Biochemist: The target is a YlxR domain-containing protein from Streptomyces.

Target sequence: MLSMRCVNCAGTVQDFRRLTDAEKTYVAGQKPKHTRLGAYYRCSREGCLRFQRLGNHKDGGSFPKPETKAPGKDSELEAKAKG

Starting binder: SEAQRAIRDLQRALKGLVSGNSDLVEEFIRKYPSRRIARKLRRAKRKAKRLIKKGLSKKEIREKSQDDFAEALEAVIEEYPGKVVVDIDWDEDD

The two are predicted to dock like this:
């Protein structure tokens, strides 16, 4: 079980998990070309969007907010906007 | 726990590499024997020593080494199961 201080949770210690493939794709667009994407982890706190590098909490960012509308045809546009 | 102690000792050793003190890495390898961990740490050590000889700053050495550091942290986390907190503050050394 891996925990780190989460920048988006006021520096409190939170559990972090490995990124999914979709999350890695988003991070790849945010970081230099040769970045090891497996080095980034996502905060497990419900509703938190933080990802950050194992060993350097300042190297990170936030995933885009998921669309909160009811399920429907247009909910998939959220996945296309930012990945 | 042994996992948390290993992570604290590793974090100290990694900060040492950036600062030119590689003895902490060799002490870590002796205290926590593992072929996989030793390979990753000695790779990181050789790279950090080369970058120091080139005159790169601590920030540059860290940035060029951080994937190697993450691999070493992951190897320890995998070999010492349990709850661990990773909390390296690189800015304290600046």
């Amino acid at each position: 079980m891996l925990s780190m201080r989460c920048v988006n949770c006021a520096g409190t210690v939170q559990d972090f998990r490995r990124l999914t493939d979709a999350e890695k794709t988003y991070v790849a667009g945010q970081k230099p070309k040769h970045t090891r994407l497996g080095a980034y982890y996502r905060c497990s706190r419900e509703g938190c969007l933080r990802f950050q590098r194992l060993g350097n909490h300042k190297d990170g960012g936030s995933f885009p907010k998921p669309e909160t509308k009811a399920p429907g045809k247009d909910s998939e546009l959220e996945a296309k906007a930012k990945g | 726990s042994e996992a948390q102690r290993a992570i604290r000792d590793l974090q100290r050793a990694l900060k040492g590499l950036v600062s030119g003190n590689s003895d902490l890495v060799e002490e870590f390898i002796r205290k926590y024997p593992s072929r996989r961990i030793a390979r990753k740490l000695r790779r990181a050590k050789r790279k950090a020593k080369r970058l120091i000889k080139k005159g790169l700053s601590k920030k540059e050495i860290r940035e060029k080494s951080q994937d190697d550091f993450a691999e070493a942290l992951e190897a320890v986390i995998e070999e010492y199961p349990g709850k661990v907190v990773v909390d390296i503050d690189w800015d304290e050394d600046d």

Structural biologist: All structures and binding effects here are predicted, not measured.

Biochemist: Could you tell me whether changing the binder's Gly82 to Phe and Val85 to Tyr improves affinity?

Structural biologist: No, predicted affinity drops sharply. Gly82 made a backbone hydrogen bond with target Met1, and Val85, on the binder's strand, lay against target Ser3 and Val13. The rings may crowd this strand pairing, but the mutant has no reliable placement. We keep the starting design.

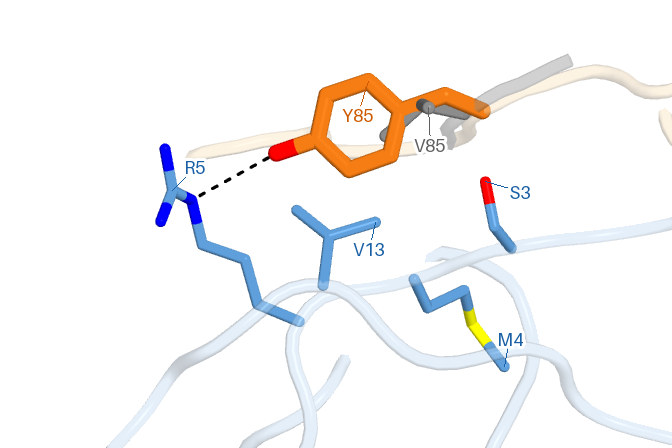
Val85 to Tyr near target Ser3 and Val13, with the old side chain gray, the new orange and the target blue. Only one of the repeated predictions is pictured each time, with dashes for its possible hydrogen bonds; the text goes by what most predictions agree on, which may be fewer bonds.

Biochemist: Do Ile52 to Arg and Asp87 to Asn do anything to binding?

Structural biologist: Yes, they strengthen predicted binding, giving a new running best. Loop residue 87 trades its salt bridge with target Arg5 for a hydrogen bond to that residue's backbone, and binder Gln66 switches its hydrogen bond from target Arg53 to Asn56. Position 52 makes no lasting contact either way, but neither edit can be credited alone.

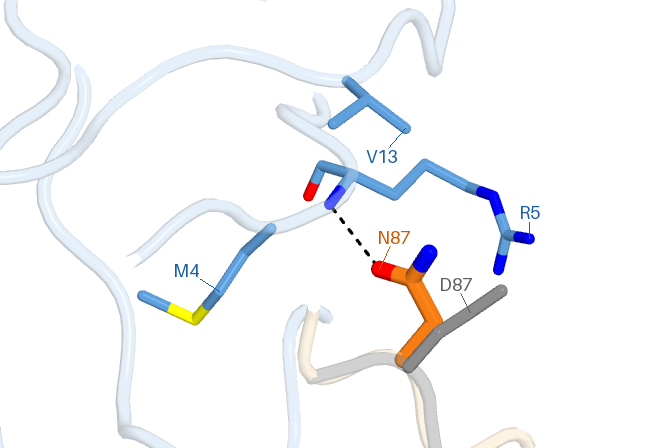
Asp87 to Asn beside target Met4, Arg5 and Val13.

Biochemist: Would Val86 to Thr with Trp90 to Thr disrupt binding?

Structural biologist: Yes, modelled binding is badly disrupted, with no dependable bound structure. Val86 nestled against target Leu2 and Leu54, while Trp90 touched target Asn56 and hydrogen-bonded to the Gly55 backbone. Threonine may be too polar at the first site, too small at the second, or both.

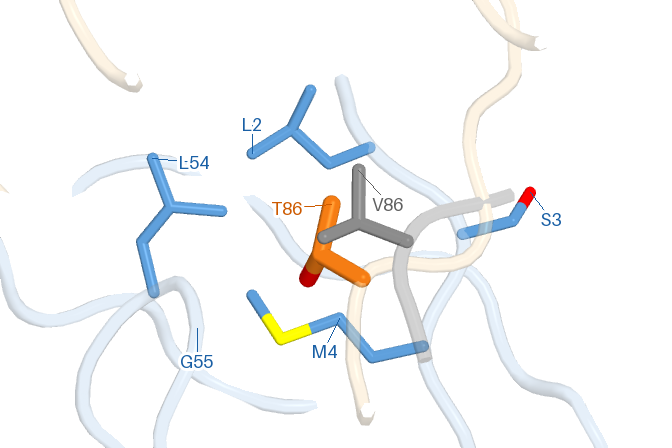
Val86 to Thr near target Leu2 and Leu54.

Biochemist: Does Leu73 to Met with Ile88 to Glu improve affinity?

Structural biologist: No, computed affinity drops. Met73 still meets target Leu54, and Glu88 adds hydrogen bonds along target Gly55 to His57. However, binder contacts with target Leu2 and the backbones of Arg5 and Arg36 disappear. The new bonds may not repay those losses.

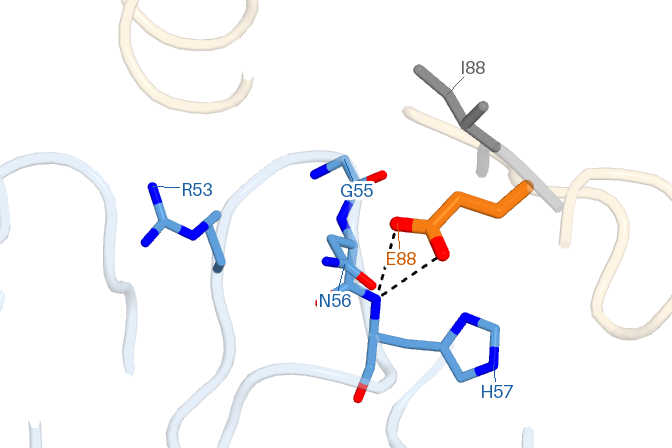
Ile88 to Glu beside target Gly55, Asn56 and His57.

Biochemist: Do Ala70 to Asp and Asn87 back to Asp affect binding at all?

Structural biologist: Yes, they greatly strengthen it in the prediction. Ala70, on the fourth helix, touched only target Ala39. Asp70 adds a salt bridge to target Arg53 and a hydrogen bond to the Gly55 backbone, while Asp87 regains its bridge to target Arg5. Both acids plausibly suit this basic surface, and both join Arg52 in the running best.

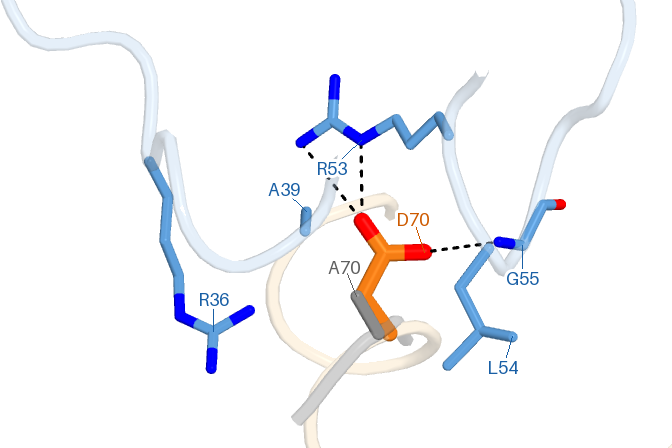
Ala70 to Asp near target Ala39, Arg53 and Gly55.

Biochemist: Would Asp91 to Gly disrupt binding?

Structural biologist: No, it enhances predicted binding and is carried forward. This loop position loses a salt bridge with target Lys58 and gains no contact, so the contacts don't explain the improvement.

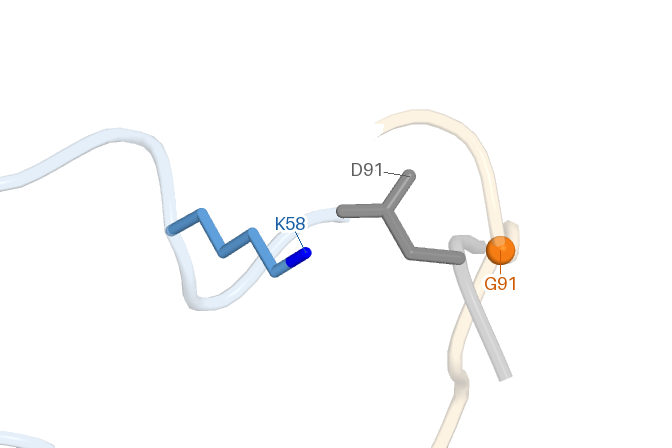
Asp91 to Gly beside target Lys58.

Biochemist: Can you tell me whether Glu26 to Ile improves affinity?

Structural biologist: No, expected affinity is steady. Neither side chain at this second-helix position consistently reaches the target. The running best keeps Glu26.

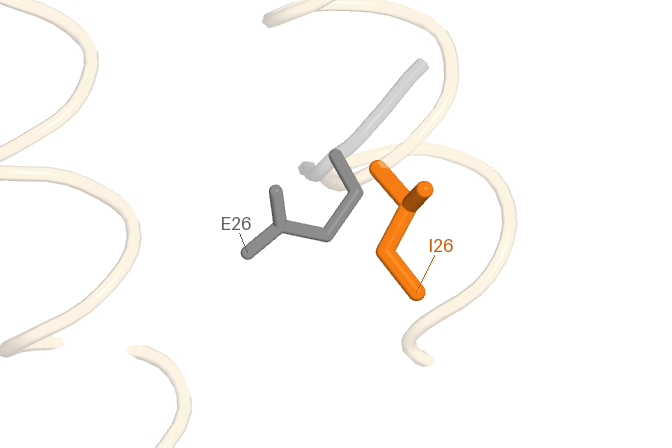
Glu26 to Ile, with no target residue close enough to draw.

Biochemist: Does Asp67 to Leu do anything to binding?

Structural biologist: Yes, it greatly weakens modelled binding. Leucine still rests against target Arg36 but cannot form the salt bridge with Arg53. As the only edit, it suggests that charge matters at this helix position.

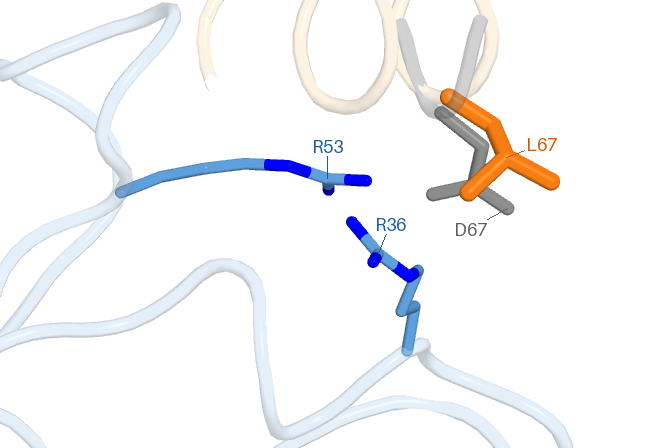
Asp67 to Leu near target Arg36 and Arg53.

Biochemist: Would Lys83 to Phe with Trp90 to His disrupt binding?

Structural biologist: Yes, severely, in the prediction. Lys83 lay against target Met1, and Trp90 engaged target Gly55 and Asn56. Histidine's smaller ring may cover that loop poorly, but the mutant's position is too uncertain to assign blame.

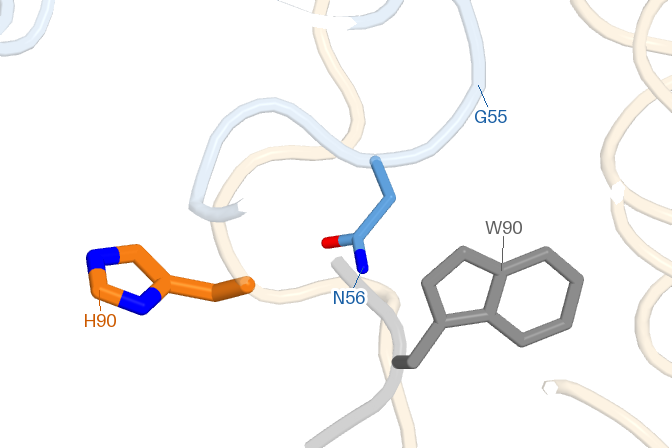
Trp90 to His, overlaid on the earlier design's pose, near target Gly55 and Asn56.

Biochemist: Does Val86 to Gln improve affinity?

Structural biologist: No, predicted affinity falls steeply, and no convincing complex emerges. Valine paired its backbone with target Ser3 and set its side chain against Leu2 and Leu54. A longer, polar amide probably fits poorly between those leucines.

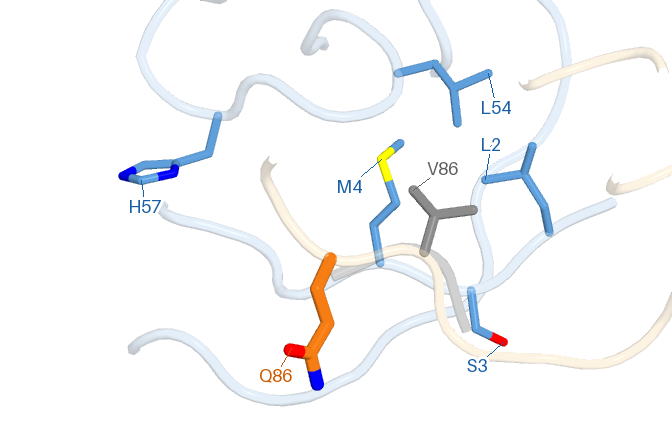
Val86 to Gln near target Leu2, Ser3 and Leu54.

Biochemist: Does Gln66 to Ser change binding at all?

Structural biologist: Yes, computed binding is much weaker. From the fourth helix, glutamine lay along target Arg53 and hydrogen-bonded to the Gly55 backbone. Serine bonds to Arg53 instead, apparently too short to span both. A new salt bridge from binder Glu92 to target Lys58 doesn't compensate.

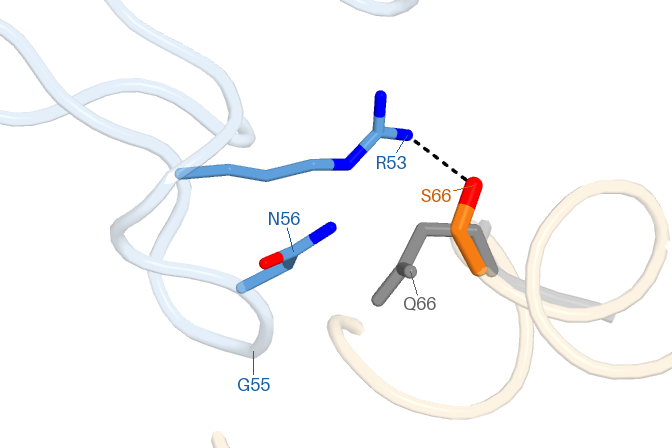
Gln66 to Ser beside target Arg53, Gly55 and Asn56.

Biochemist: Would Lys83 to Arg disrupt binding?

Structural biologist: No, predicted binding looks undisturbed. Arginine leans on target Met1 as lysine did, and the running best stays unchanged.

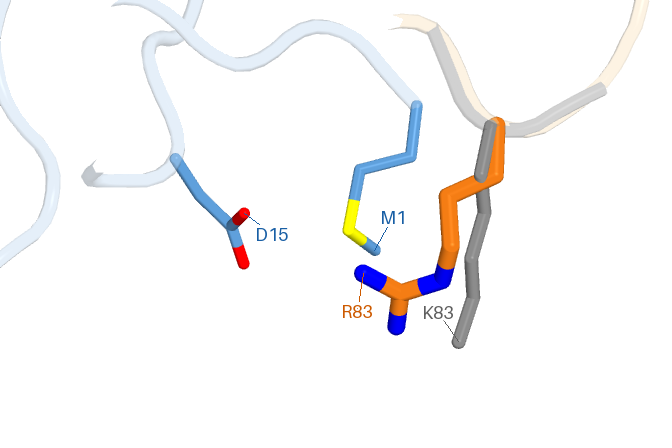
Lys83 to Arg near target Met1 and Asp15.

Biochemist: And does Lys83 to Asp improve affinity?

Structural biologist: No, modelled affinity holds steady, so Lys83 stays. Aspartate still touches target Met1 and hydrogen-bonds to its backbone, while binder Gly82 loses its bond there. Charge seems unimportant at position 83.

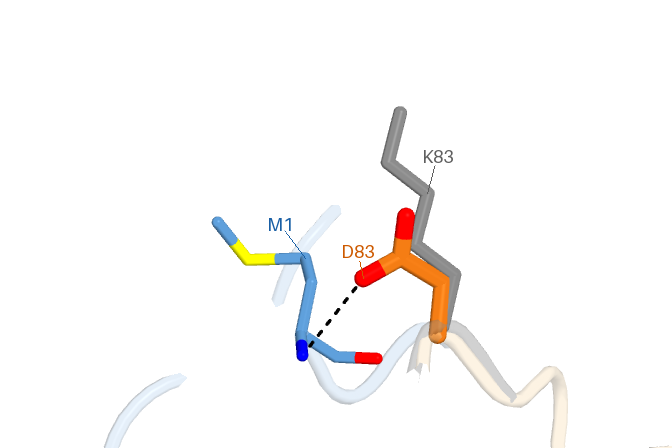
Lys83 to Asp beside target Met1.

Biochemist: Do Leu73 to Val and Val85 to Leu do anything to binding?

Structural biologist: Yes, they sharply weaken predicted binding. Both keep their partners, and Leu85 adds target Met4. Yet binder Gln66 loses its bond to target Gly55, and Asp70 no longer sits snugly on target Ala39 and Arg53. These size changes may shift how the helix docks.

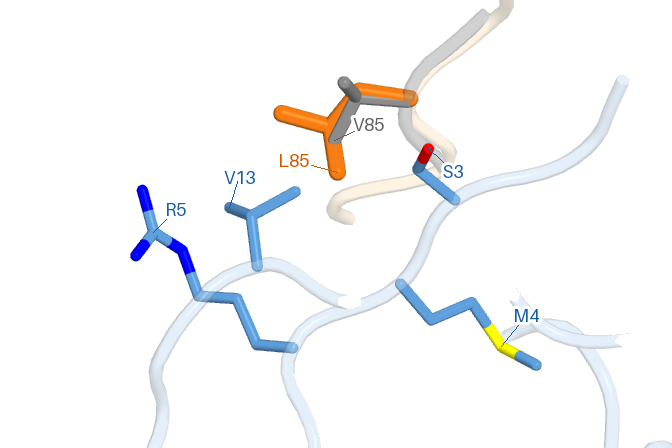
Val85 to Leu near target Ser3, Met4 and Val13.

Biochemist: Would Gln66 to Met with Asp70 to Glu disrupt binding?

Structural biologist: Yes, a large loss is predicted. Met66 makes no lasting contact. Glu70 keeps the salt bridge to target Arg53, but neither residue now bonds to the target's Gly55 backbone. Keeping the charge apparently isn't enough.

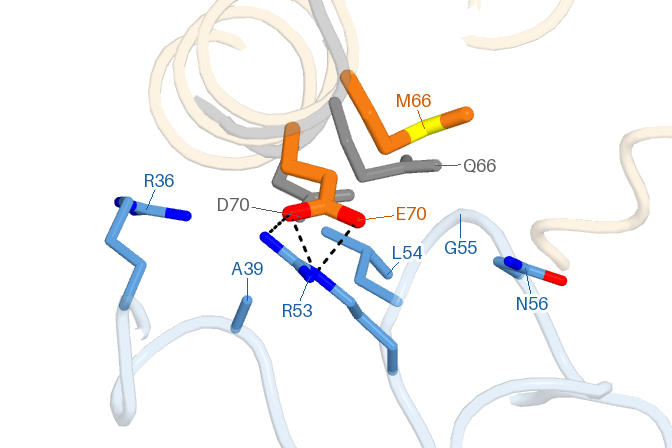
Gln66 to Met and Asp70 to Glu near target Ala39, Arg53 and Gly55.

Biochemist: Could Val86 to Leu with Asp87 to Tyr improve affinity?

Structural biologist: No, computed affinity drops a long way. Leu86 retains valine's contacts and reaches target Gly55, but Tyr87 gives up target Arg5. Binder Gln66 and Asp70 also lose packing against target Arg53. The extra bulk, the lost salt bridge or both could be responsible.

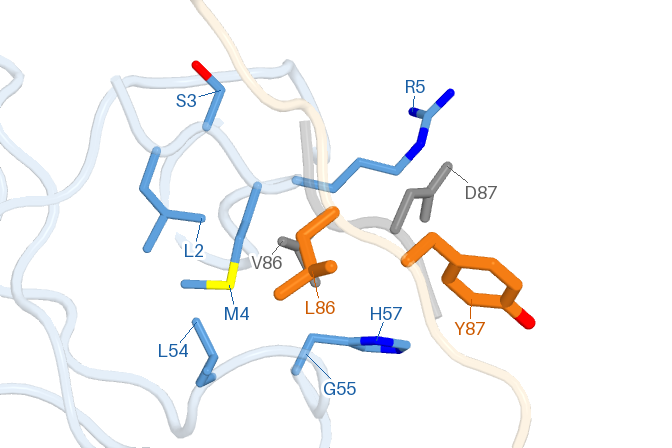
Val86 to Leu and Asp87 to Tyr near target Leu2, Arg5 and Leu54.

Biochemist: Do Ile88 to Glu and Asp94 to Met affect binding?

Structural biologist: Yes, modelled binding is far weaker. Position 94 has no stable contact before or after. Glu88 adds contacts with target Asn56 and His57, but binder Gln66 and Asp70 lose their bonds to target Gly55. Both Glu88 mutants gain locally and lose elsewhere, though neither isolates that edit.

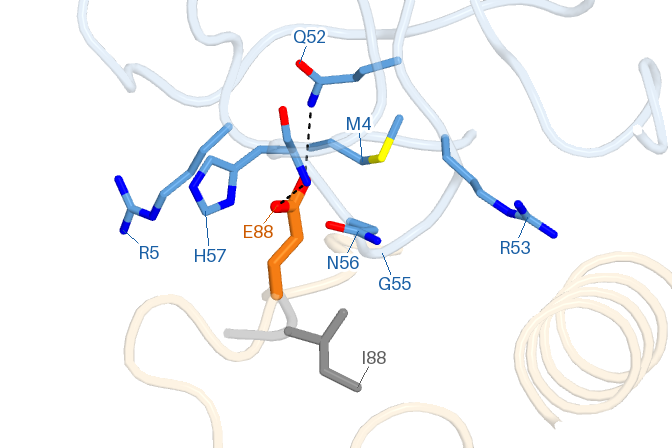
Ile88 to Glu near target Gly55, Asn56 and His57.

Biochemist: Would Gln66 to Tyr with Val86 to Ala disrupt binding?

Structural biologist: Yes, predicted binding suffers heavily. Tyr66 lies on target Gly55 and Asn56 without glutamine's hydrogen bond. Ala86 keeps the backbone pairing but no longer reaches target Leu2 or Leu54, probably leaving that hydrophobic site underfilled.

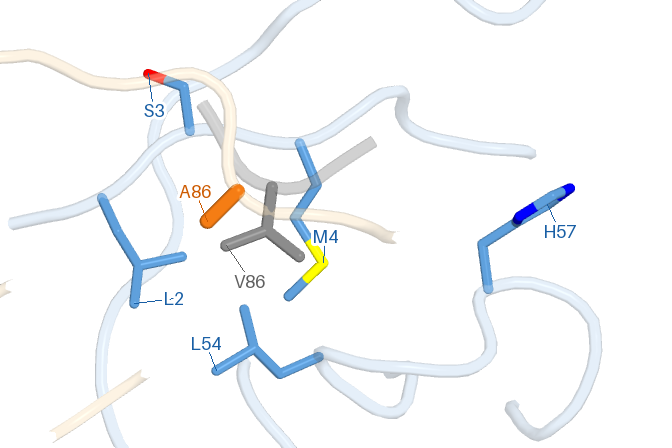
Val86 to Ala near target Leu2, Ser3 and Leu54.

Biochemist: Does changing the binder's Glu2 to Arg and Arg62 to Gln improve affinity?

Structural biologist: No, expected affinity drops. Position 2, on the first helix, has no regular target contact, and position 62 only grazes target Asn56 with either side chain. The contacts offer no explanation.

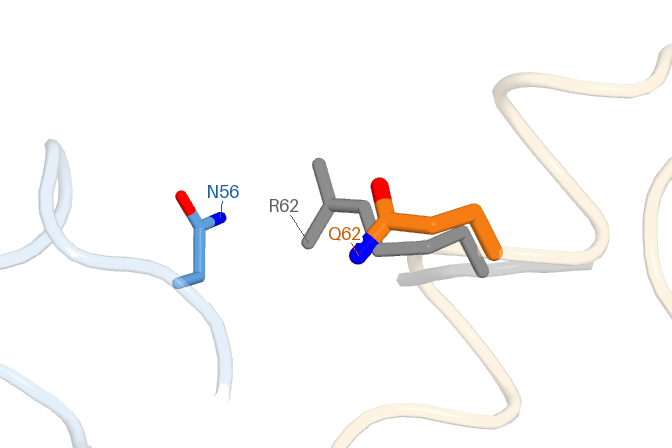
Arg62 to Gln beside target Asn56.

Biochemist: Which design is best overall?

Structural biologist: The one carrying Ile52 to Arg, Ala70 to Asp and Asp91 to Gly, with Asp87 restored. Its interface is confidently modelled, and it is predicted to bind far better than the start.

Final binder: SEAQRAIRDLQRALKGLVSGNSDLVEEFIRKYPSRRIARKLRRAKRKAKRLRKKGLSKKEIREKSQDDFDEALEAVIEEYPGKVVVDIDWGEDD

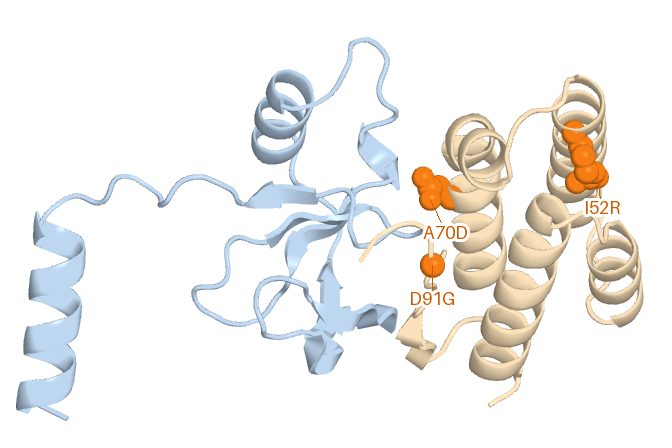
The final complex, with the target pale blue, the binder pale orange and side chains that differ from the start as orange spheres.

Biochemist: So what does this target want from a binder?

Structural biologist: The predictions favor an acidic helix face, with Asp67, Asp70, Glu71 and Glu74 meeting target Arg36 and Arg53. Gln66 and Asp70 supply hydrogen bonds to the target's Gly55 backbone, while hydrophobic Leu73 and Ile77 cover target Leu54.

They also favor a strand paired with target Met1 to Ser3, with compact valines at 84 to 86, especially Val86 against target Leu2 and Leu54. Beyond it, the best design keeps Asp87 facing target Arg5, and Ile88 and Trp90 on the target's Gly55 loop, though their separate contributions are unresolved. Binder position 83 accepts either charge, and 91 needs no acid.

They argue against a polar residue at 86, shortening Gln66, removing the charge at 67, and adding contacts at the expense of the network around target Arg53 and Gly55.